# Reading a PurS minibinder, one mutant at a time

The starting design is a helical minibinder of 85 residues, modelled with its second and third helices against bacterial PurS, a subunit of phosphoribosylformylglycinamidine synthase.

Target sequence: MKLRIIVTLKNGVLDPQGKAIQHALGGLGFTGVEDVRAGKIFELEVADGTSDESIDEMCRKLLANTVIENYRVEKQ

Starting binder: GWNEIMKLIKEALKEADEVEKELEKKENADVERVKLLMKREYLEDYYKFAVANEDEDDKEDQKQILDALKIIAKQIKEIREIVNQ

The two are predicted to dock like this:
């Protein structure tokens, strides 16, 4: 089965890429952009029957730094 | 300031390089290697940001980077402890 894991920085953690993109958008004339946050997406194919608990462990143990990042799992 | 933050990032990057070399000698260290790679990527981005903003006195940005840097530096030391067991 195919999974998409979206990893984003927690609120209050500085995102240098987001700030650089926000600044660049302002330079292009998009003046209403108040915040930009970049994230990571991992697309996984796992064996059918892989438990939700196992997928959550993959995130907590490796794919996300849970001190500074949030994650969400999207199946399909 | 930014100069102090850049020095701390360089110190963390140096330790990451040392740990990476120690990991190359270990069997079954792929988890630690991937974790270290991901932390190095954050440190490199923070360093680029600090250099780009070294002439600006944005204390909130400095605090947020410093807070994240302390977390990442501690996590690198934890990886090193595992490697040295």
């Amino acid at each position: 089965m195919k999974l998409r894991i979206i990893v984003t920085l927690k609120n209050g953690v500085l995102d240098p890429q987001g700030k650089a993109i926000q600044h660049a958008l302002g330079g292009l004339g998009f003046t209403g952009v108040e915040d930009v946050r970049a994230g990571k997406i991992f697309e996984l194919e796992v064996a059918d029957g892989t438990s939700d608990e196992s997928i959550d462990e993959m995130c907590r143990k490796l794919l996300a730094n849970t001190v500074i990042e949030n994650y969400r799992v999207e199946k399909q | 300031g930014w100069n102090e933050i850049m020095k701390l990032i360089k110190e963390a990057l140096k330790e990451a390089d040392e740990v990476e070399k120690e990991l190359e000698k270990k069997e079954n260290a792929d988890v630690e290697r991937v974790k270290l790679l991901m932390k190095r990527e954050y440190l490199e981005d923070y360093y680029k940001f600090a250099v780009a903003n070294e002439d600006e006195d944005d204390k909130e940005d400095q605090k947020q980077i410093l807070d994240a840097l302390k977390i990442i530096a501690k996590q690198i030391k934890e990886i090193r402890e595992i490697v040295n067991q």

Every structure here is predicted, and every effect comes from comparing computed interfaces rather than from measurement.

On the binder's helix 2, V34 rests against target L62. Binder Y42 lies across target L9, I68 and E69, hydrogen bonding to E69. Farther along, Y46 meets target P16, and F49 covers target L14, P16 and K19.

On helix 3, D61 touches target L14 and forms a salt bridge with target K19, while Q64 and I65 meet the target's loop residues G12 and L14, respectively. Binder I71 sits against another target loop at V67 and I68, and Q75 hydrogen bonds to the nearby target N65.

Each mutant is built on, and compared with, the best design so far: the incumbent.

## 1. I71N

Once I71N is in place, the binder is predicted to hold the target far more loosely. The isoleucine on helix 3 gives target V67 and I68 a hydrophobic partner. Asparagine offers a polar amide that is costly to bury against such side chains, which probably explains the loss. The mutant cannot be placed reliably on the target, so its own contacts are unknown. The starting design remains the incumbent.

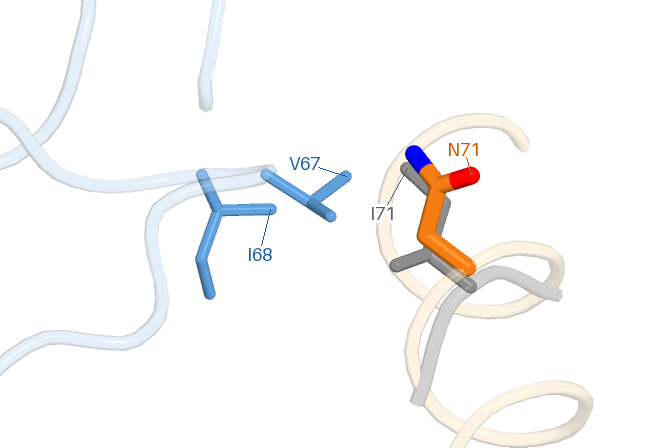
I71N beside target V67 and I68, with the old side chain in gray, the new one in orange and target residues in blue. Here and below, any dashes link polar atoms that lie close in one sampled model; the discussion ignores those that don't recur across predictions.

## 2. I72T/Q75I

Carrying I72T/Q75I, the binder falls far below the incumbent in predicted binding. On helix 3, I72 only grazes target I68, whereas Q75 hydrogen bonds to target N65. Threonine reduces the hydrophobic surface at the first position, and isoleucine cannot supply the bond at the second. With no dependable model of the complex, and both changed together, the blame cannot be divided. Neither is kept.

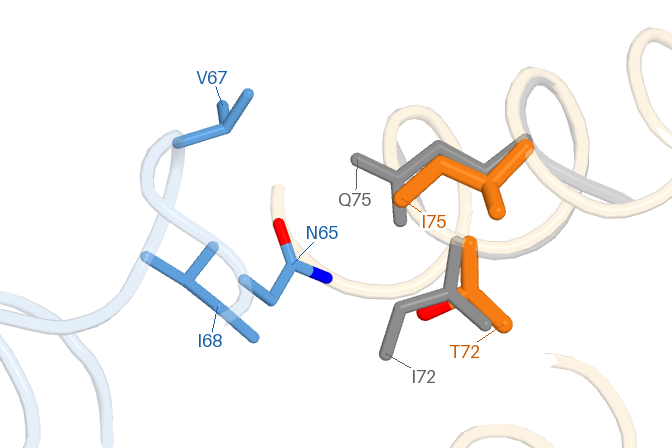
I72T/Q75I laid onto the earlier design's pose, near target N65, V67 and I68.

## 3. Q75N

The Q75N change badly hurts predicted binding and is dropped. Asparagine retains glutamine's amide but is one methylene shorter, so it may fail to reach target N65. The mutant's placement is too uncertain to confirm this, but hydrogen bonds are sensitive to distance and angle, and even a conservative swap can break one.

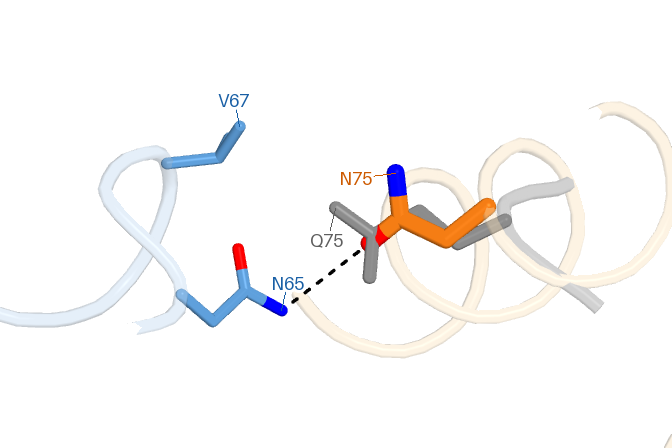
Q75N next to target N65 and V67.

## 4. M38F/Y42T

With M38F/Y42T in place, the binder is expected to bind more loosely. On helix 2, M38 only brushes target F42 and L62, and the new phenylalanine settles against F42. Meanwhile, threonine at binder position 42 makes no consistent contact, giving up the tyrosine's spread over target L9, I68 and E69 and its hydrogen bond. That loss plausibly outweighs anything the new ring adds, though this pair does not separate the effects. The incumbent stays.

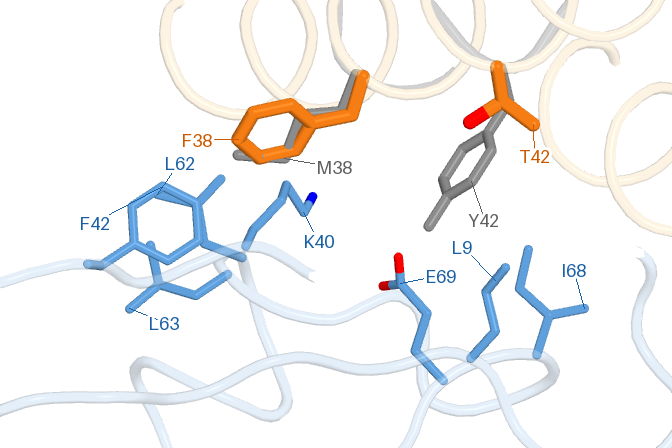
M38F/Y42T among target L9, K40, F42, L62, L63, I68 and E69.

## 5. F49S

Carrying F49S, the binder has weaker computed binding than the incumbent. The phenylalanine on helix 2 spans target L14, P16 and K19, all of which offer hydrocarbon surface, including the stem of the lysine. Small, polar serine is probably unable to cover that patch, although the mutant has no trustworthy bound structure to inspect. F49 is retained.

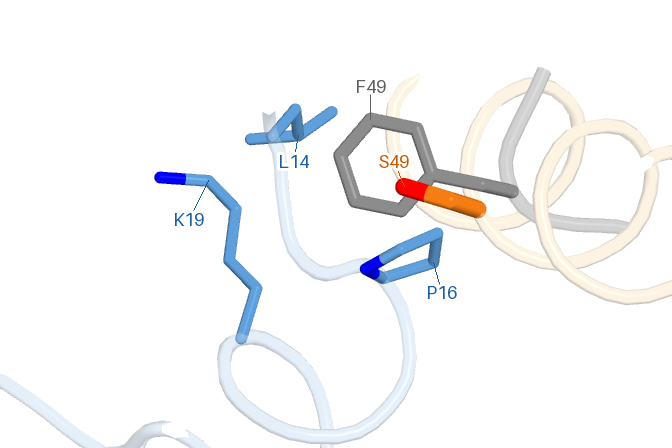
F49S facing target L14, P16 and K19.

## 6. Q75L

The Q75L change sharply reduces predicted binding and is set aside. Leucine is roughly glutamine's size, but its side chain cannot hydrogen bond to target N65, and the binder's position becomes uncertain. Together with Q75N, this suggests that the site needs both reach and a polar tip.

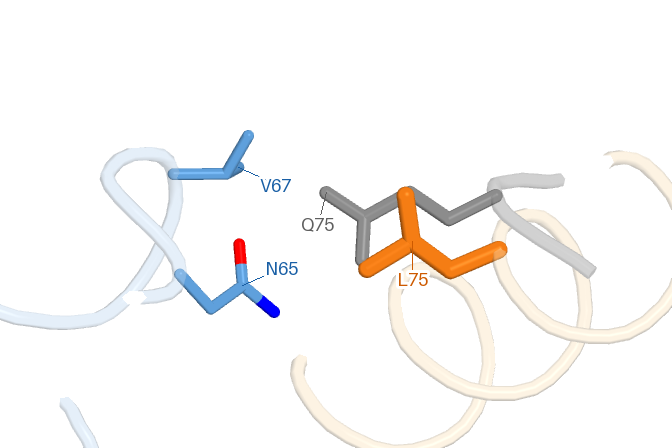
Q75L alongside target N65 and V67.

## 7. K35W

Once K35W is introduced, the binder is predicted to bind about as before. The lysine on helix 2 skims target K61 and L62, while tryptophan makes a hydrogen bond to the backbone of K61. A new bond need not bring a net gain, perhaps because its partners must give up bonds to water. The incumbent keeps K35.

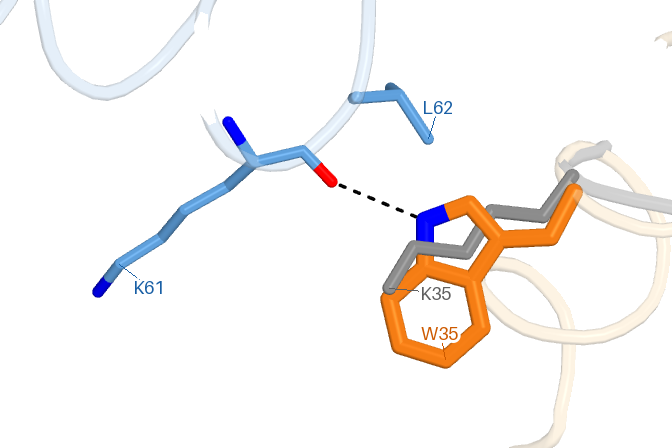
K35W near target K61 and L62.

## 8. D61Q/Q64W

Carrying D61Q/Q64W, the binder is severely impaired in modelled binding. Neutral glutamine removes the charge that D61 pairs with target K19. Tryptophan puts a bulky ring where Q64 approaches target G12, a residue that presents essentially only backbone. Lost attraction and crowding are both plausible, but the complex is too uncertain to distinguish them. Both mutations are discarded.

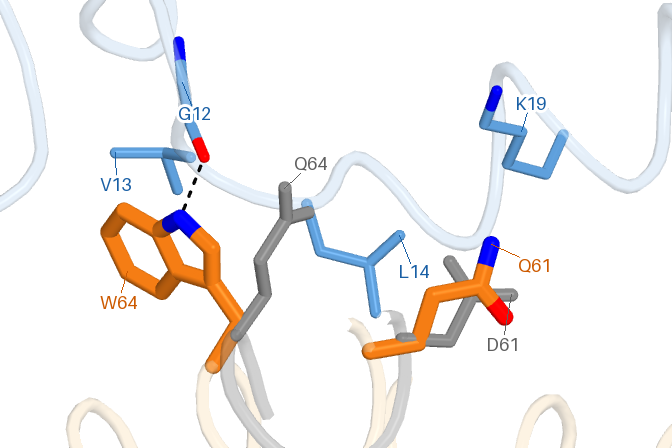
D61Q/Q64W beside target G12, V13, L14 and K19.

## 9. Q64F

The Q64F change hurts predicted binding and is not carried forward. This time D61 is untouched, so an aromatic residue at binder position 64 is enough to do harm. A rigid ring may fit the target loop around G12 less well than flexible, polar glutamine, though no reliable placement emerges to show it.

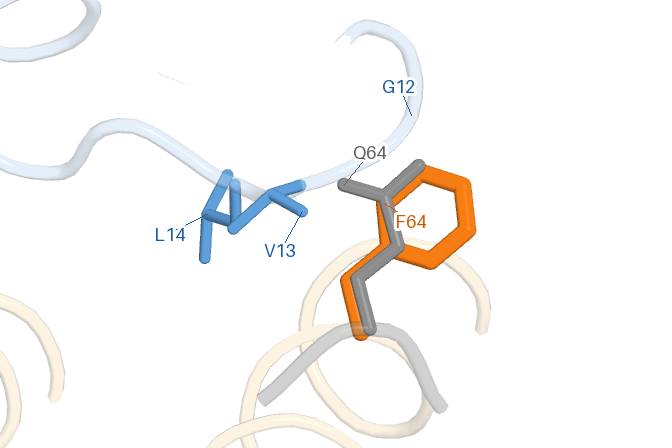
Q64F at the target loop of G12, V13 and L14.

## 10. M38N

With M38N in place, the binder is expected to hold the target much as before. Methionine's glancing contacts with target F42 and L62 give way to an equally faint one with target K40. Elsewhere, binder Y46 comes against target L14 and hydrogen bonds to its backbone, without an overall benefit. Methionine seems to contribute little in this design, and the incumbent stands.

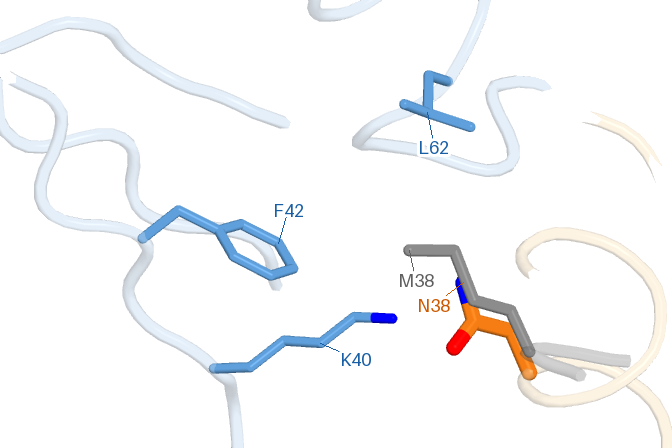
M38N near target K40, F42 and L62.

## 11. K39L

Carrying K39L, the binder is greatly improved in predicted binding and becomes the incumbent. Lysine and leucine at this helix 2 position both make only marginal contact with target N65. Binder Y46 again gains contact with target L14 and a bond to its backbone, but the same gain accompanies the neutral M38N, so the contacts alone do not explain the result. Leucine favors helices and removes a charge at the edge of the interface, either of which might help.

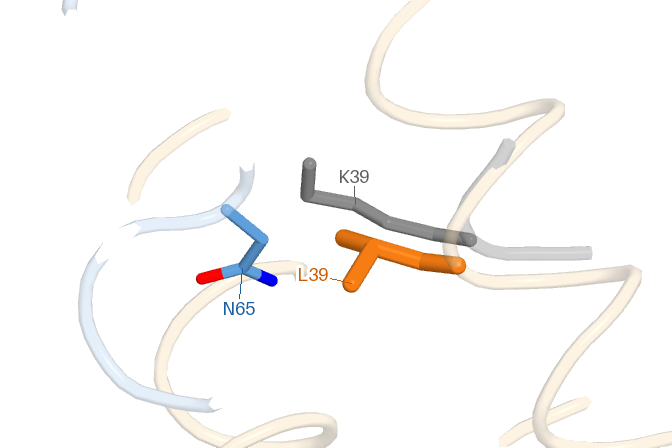
K39L beside target N65.

## 12. D45W/I71Y

The D45W/I71Y change strongly hurts computed binding. In the incumbent, D45 on helix 2 rests on target P16, and tryptophan extends that contact to Q17. On helix 3, tyrosine keeps I71's contact with target V67 but loses I68. The salt bridge from binder D61 to target K19 also disappears. The earlier I71N result makes position 71 a reasonable suspect, but neither mutation is tested alone. The K39L design stays.

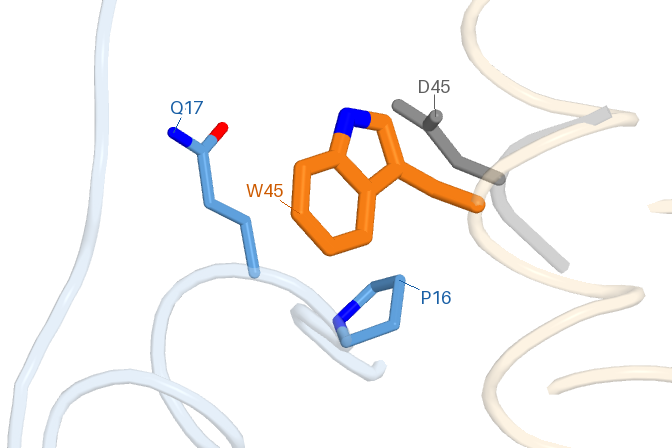
The D45W mutation of this pair, with target P16 and Q17.

## 13. I65T

Once I65T is introduced, the binder is predicted to bind more tightly, and the mutation joins K39L in the incumbent. Isoleucine on helix 3 sits against target L14, whereas threonine scarcely reaches it. Less contact does not readily explain a gain. Possibly the smaller, more polar residue leaves L14 room to settle among its other partners, including binder Y46 and F49.

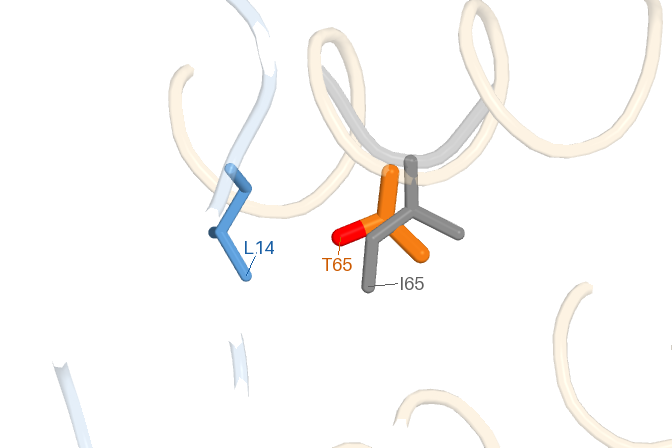
I65T next to target L14.

## 14. M38F/L69V

Carrying M38F/L69V, the binder improves on the incumbent in predicted binding, and both mutations are kept. By this stage M38 already leans on target F42, and phenylalanine maintains that contact with an aromatic ring. Position 69 on helix 3 has no lasting target contact as either leucine or valine. Binder Q64 also loses touch with target G12.

A better fit between two rings is an appealing explanation, but L69V could act through the binder's own fold, so the credit belongs to the pair. The result also casts suspicion on Y42T in mutant 4, although the backgrounds differ.

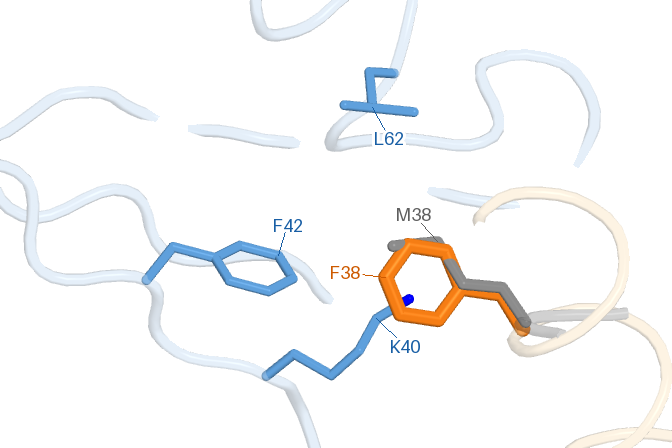
The M38F mutation of this pair, with target K40, F42 and L62.

## 15. K63R

The K63R change is essentially neutral for predicted binding. Neither side chain at this helix 3 position engages the target consistently, and both are positively charged, so the interface probably sees little difference. The incumbent keeps its lysine.

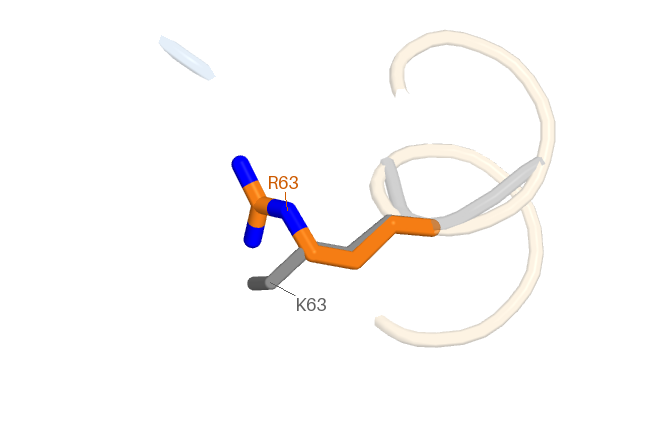
K63R, with no target residue close enough to draw.

## 16. F49R/Q64R

With F49R/Q64R in place, the binder is modelled as binding more loosely. Arginine at position 49 still meets target P16 and K19 but loses phenylalanine's contact with L14. Binder Q64 now lies against target L14, and its replacement does too. Reduced hydrophobic cover would agree with F49S, and added positive charge near target K19 may also cost something. The two mutations' shares are unresolved, and neither is kept.

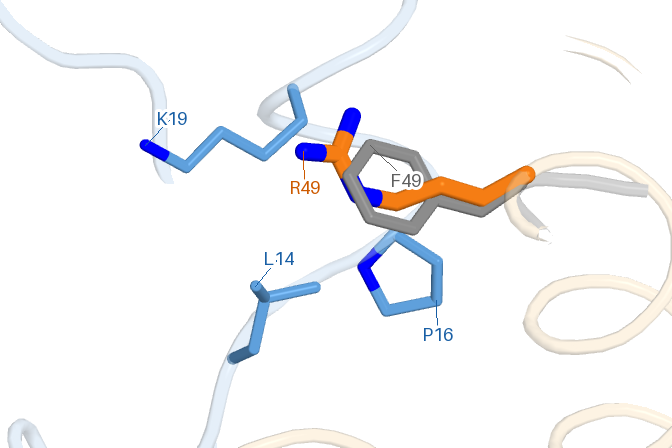
The F49R mutation of this pair, with target L14, P16 and K19.

## 17. R33F

Carrying R33F, the binder is about level with the incumbent in predicted binding. Replacing a charged side chain with an aromatic one is a large chemical change, but neither makes sustained target contact from this spot on helix 2, which likely explains the indifference. R33 stays.

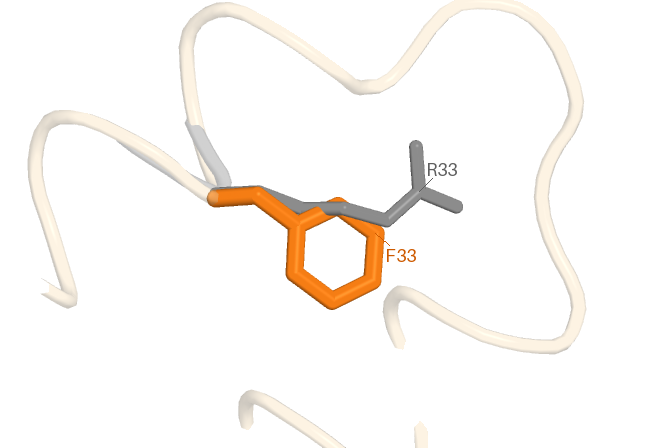
R33F, with no target residue near enough to be shown.

## The best design and what PurS asks of a binder

The best design of the series carries M38F/K39L/I65T/L69V. Its predicted binding is far better than the starting design's, and its interface is modelled with confidence.

Final binder: GWNEIMKLIKEALKEADEVEKELEKKENADVERVKLLFLREYLEDYYKFAVANEDEDDKEDQKQTLDAVKIIAKQIKEIREIVNQ

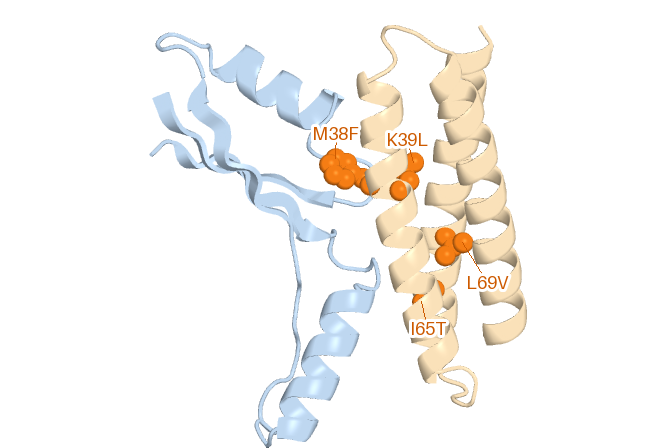
The whole final complex, with the target in pale blue, the binder in pale orange and side chains that differ from the start as orange spheres.

Along helix 2, the predictions favor a run of aromatic side chains. Binder F38 meets target F42, binder Y42 covers target L9 and I68 while bonding to E69, and Y46 and F49 share the target's L14 and P16, with Y46 also bonding to the L14 backbone. Binder V34 and D45 add contacts with target L62 and P16, respectively.

On helix 3, they favor a branched hydrophobic residue, I71, against target V67 and I68, with I72 alongside, and the long amide of Q75 for target N65. Around target L14, the favored arrangement keeps D61 and Q64 and has a small threonine at 65, although D61's salt bridge is absent from the final model. Leucine is strongly preferred to lysine at 39 despite hardly meeting the target, while the swaps tried at 33, 35 and 63 make little difference.

The predictions argue against making binder position 71 polar, shortening Q75 or removing its amide, trading F49 for a small polar residue, or putting an aromatic ring at 64. Evidence from paired mutations also counsels against shrinking Y42 or placing arginines at 49 and 64.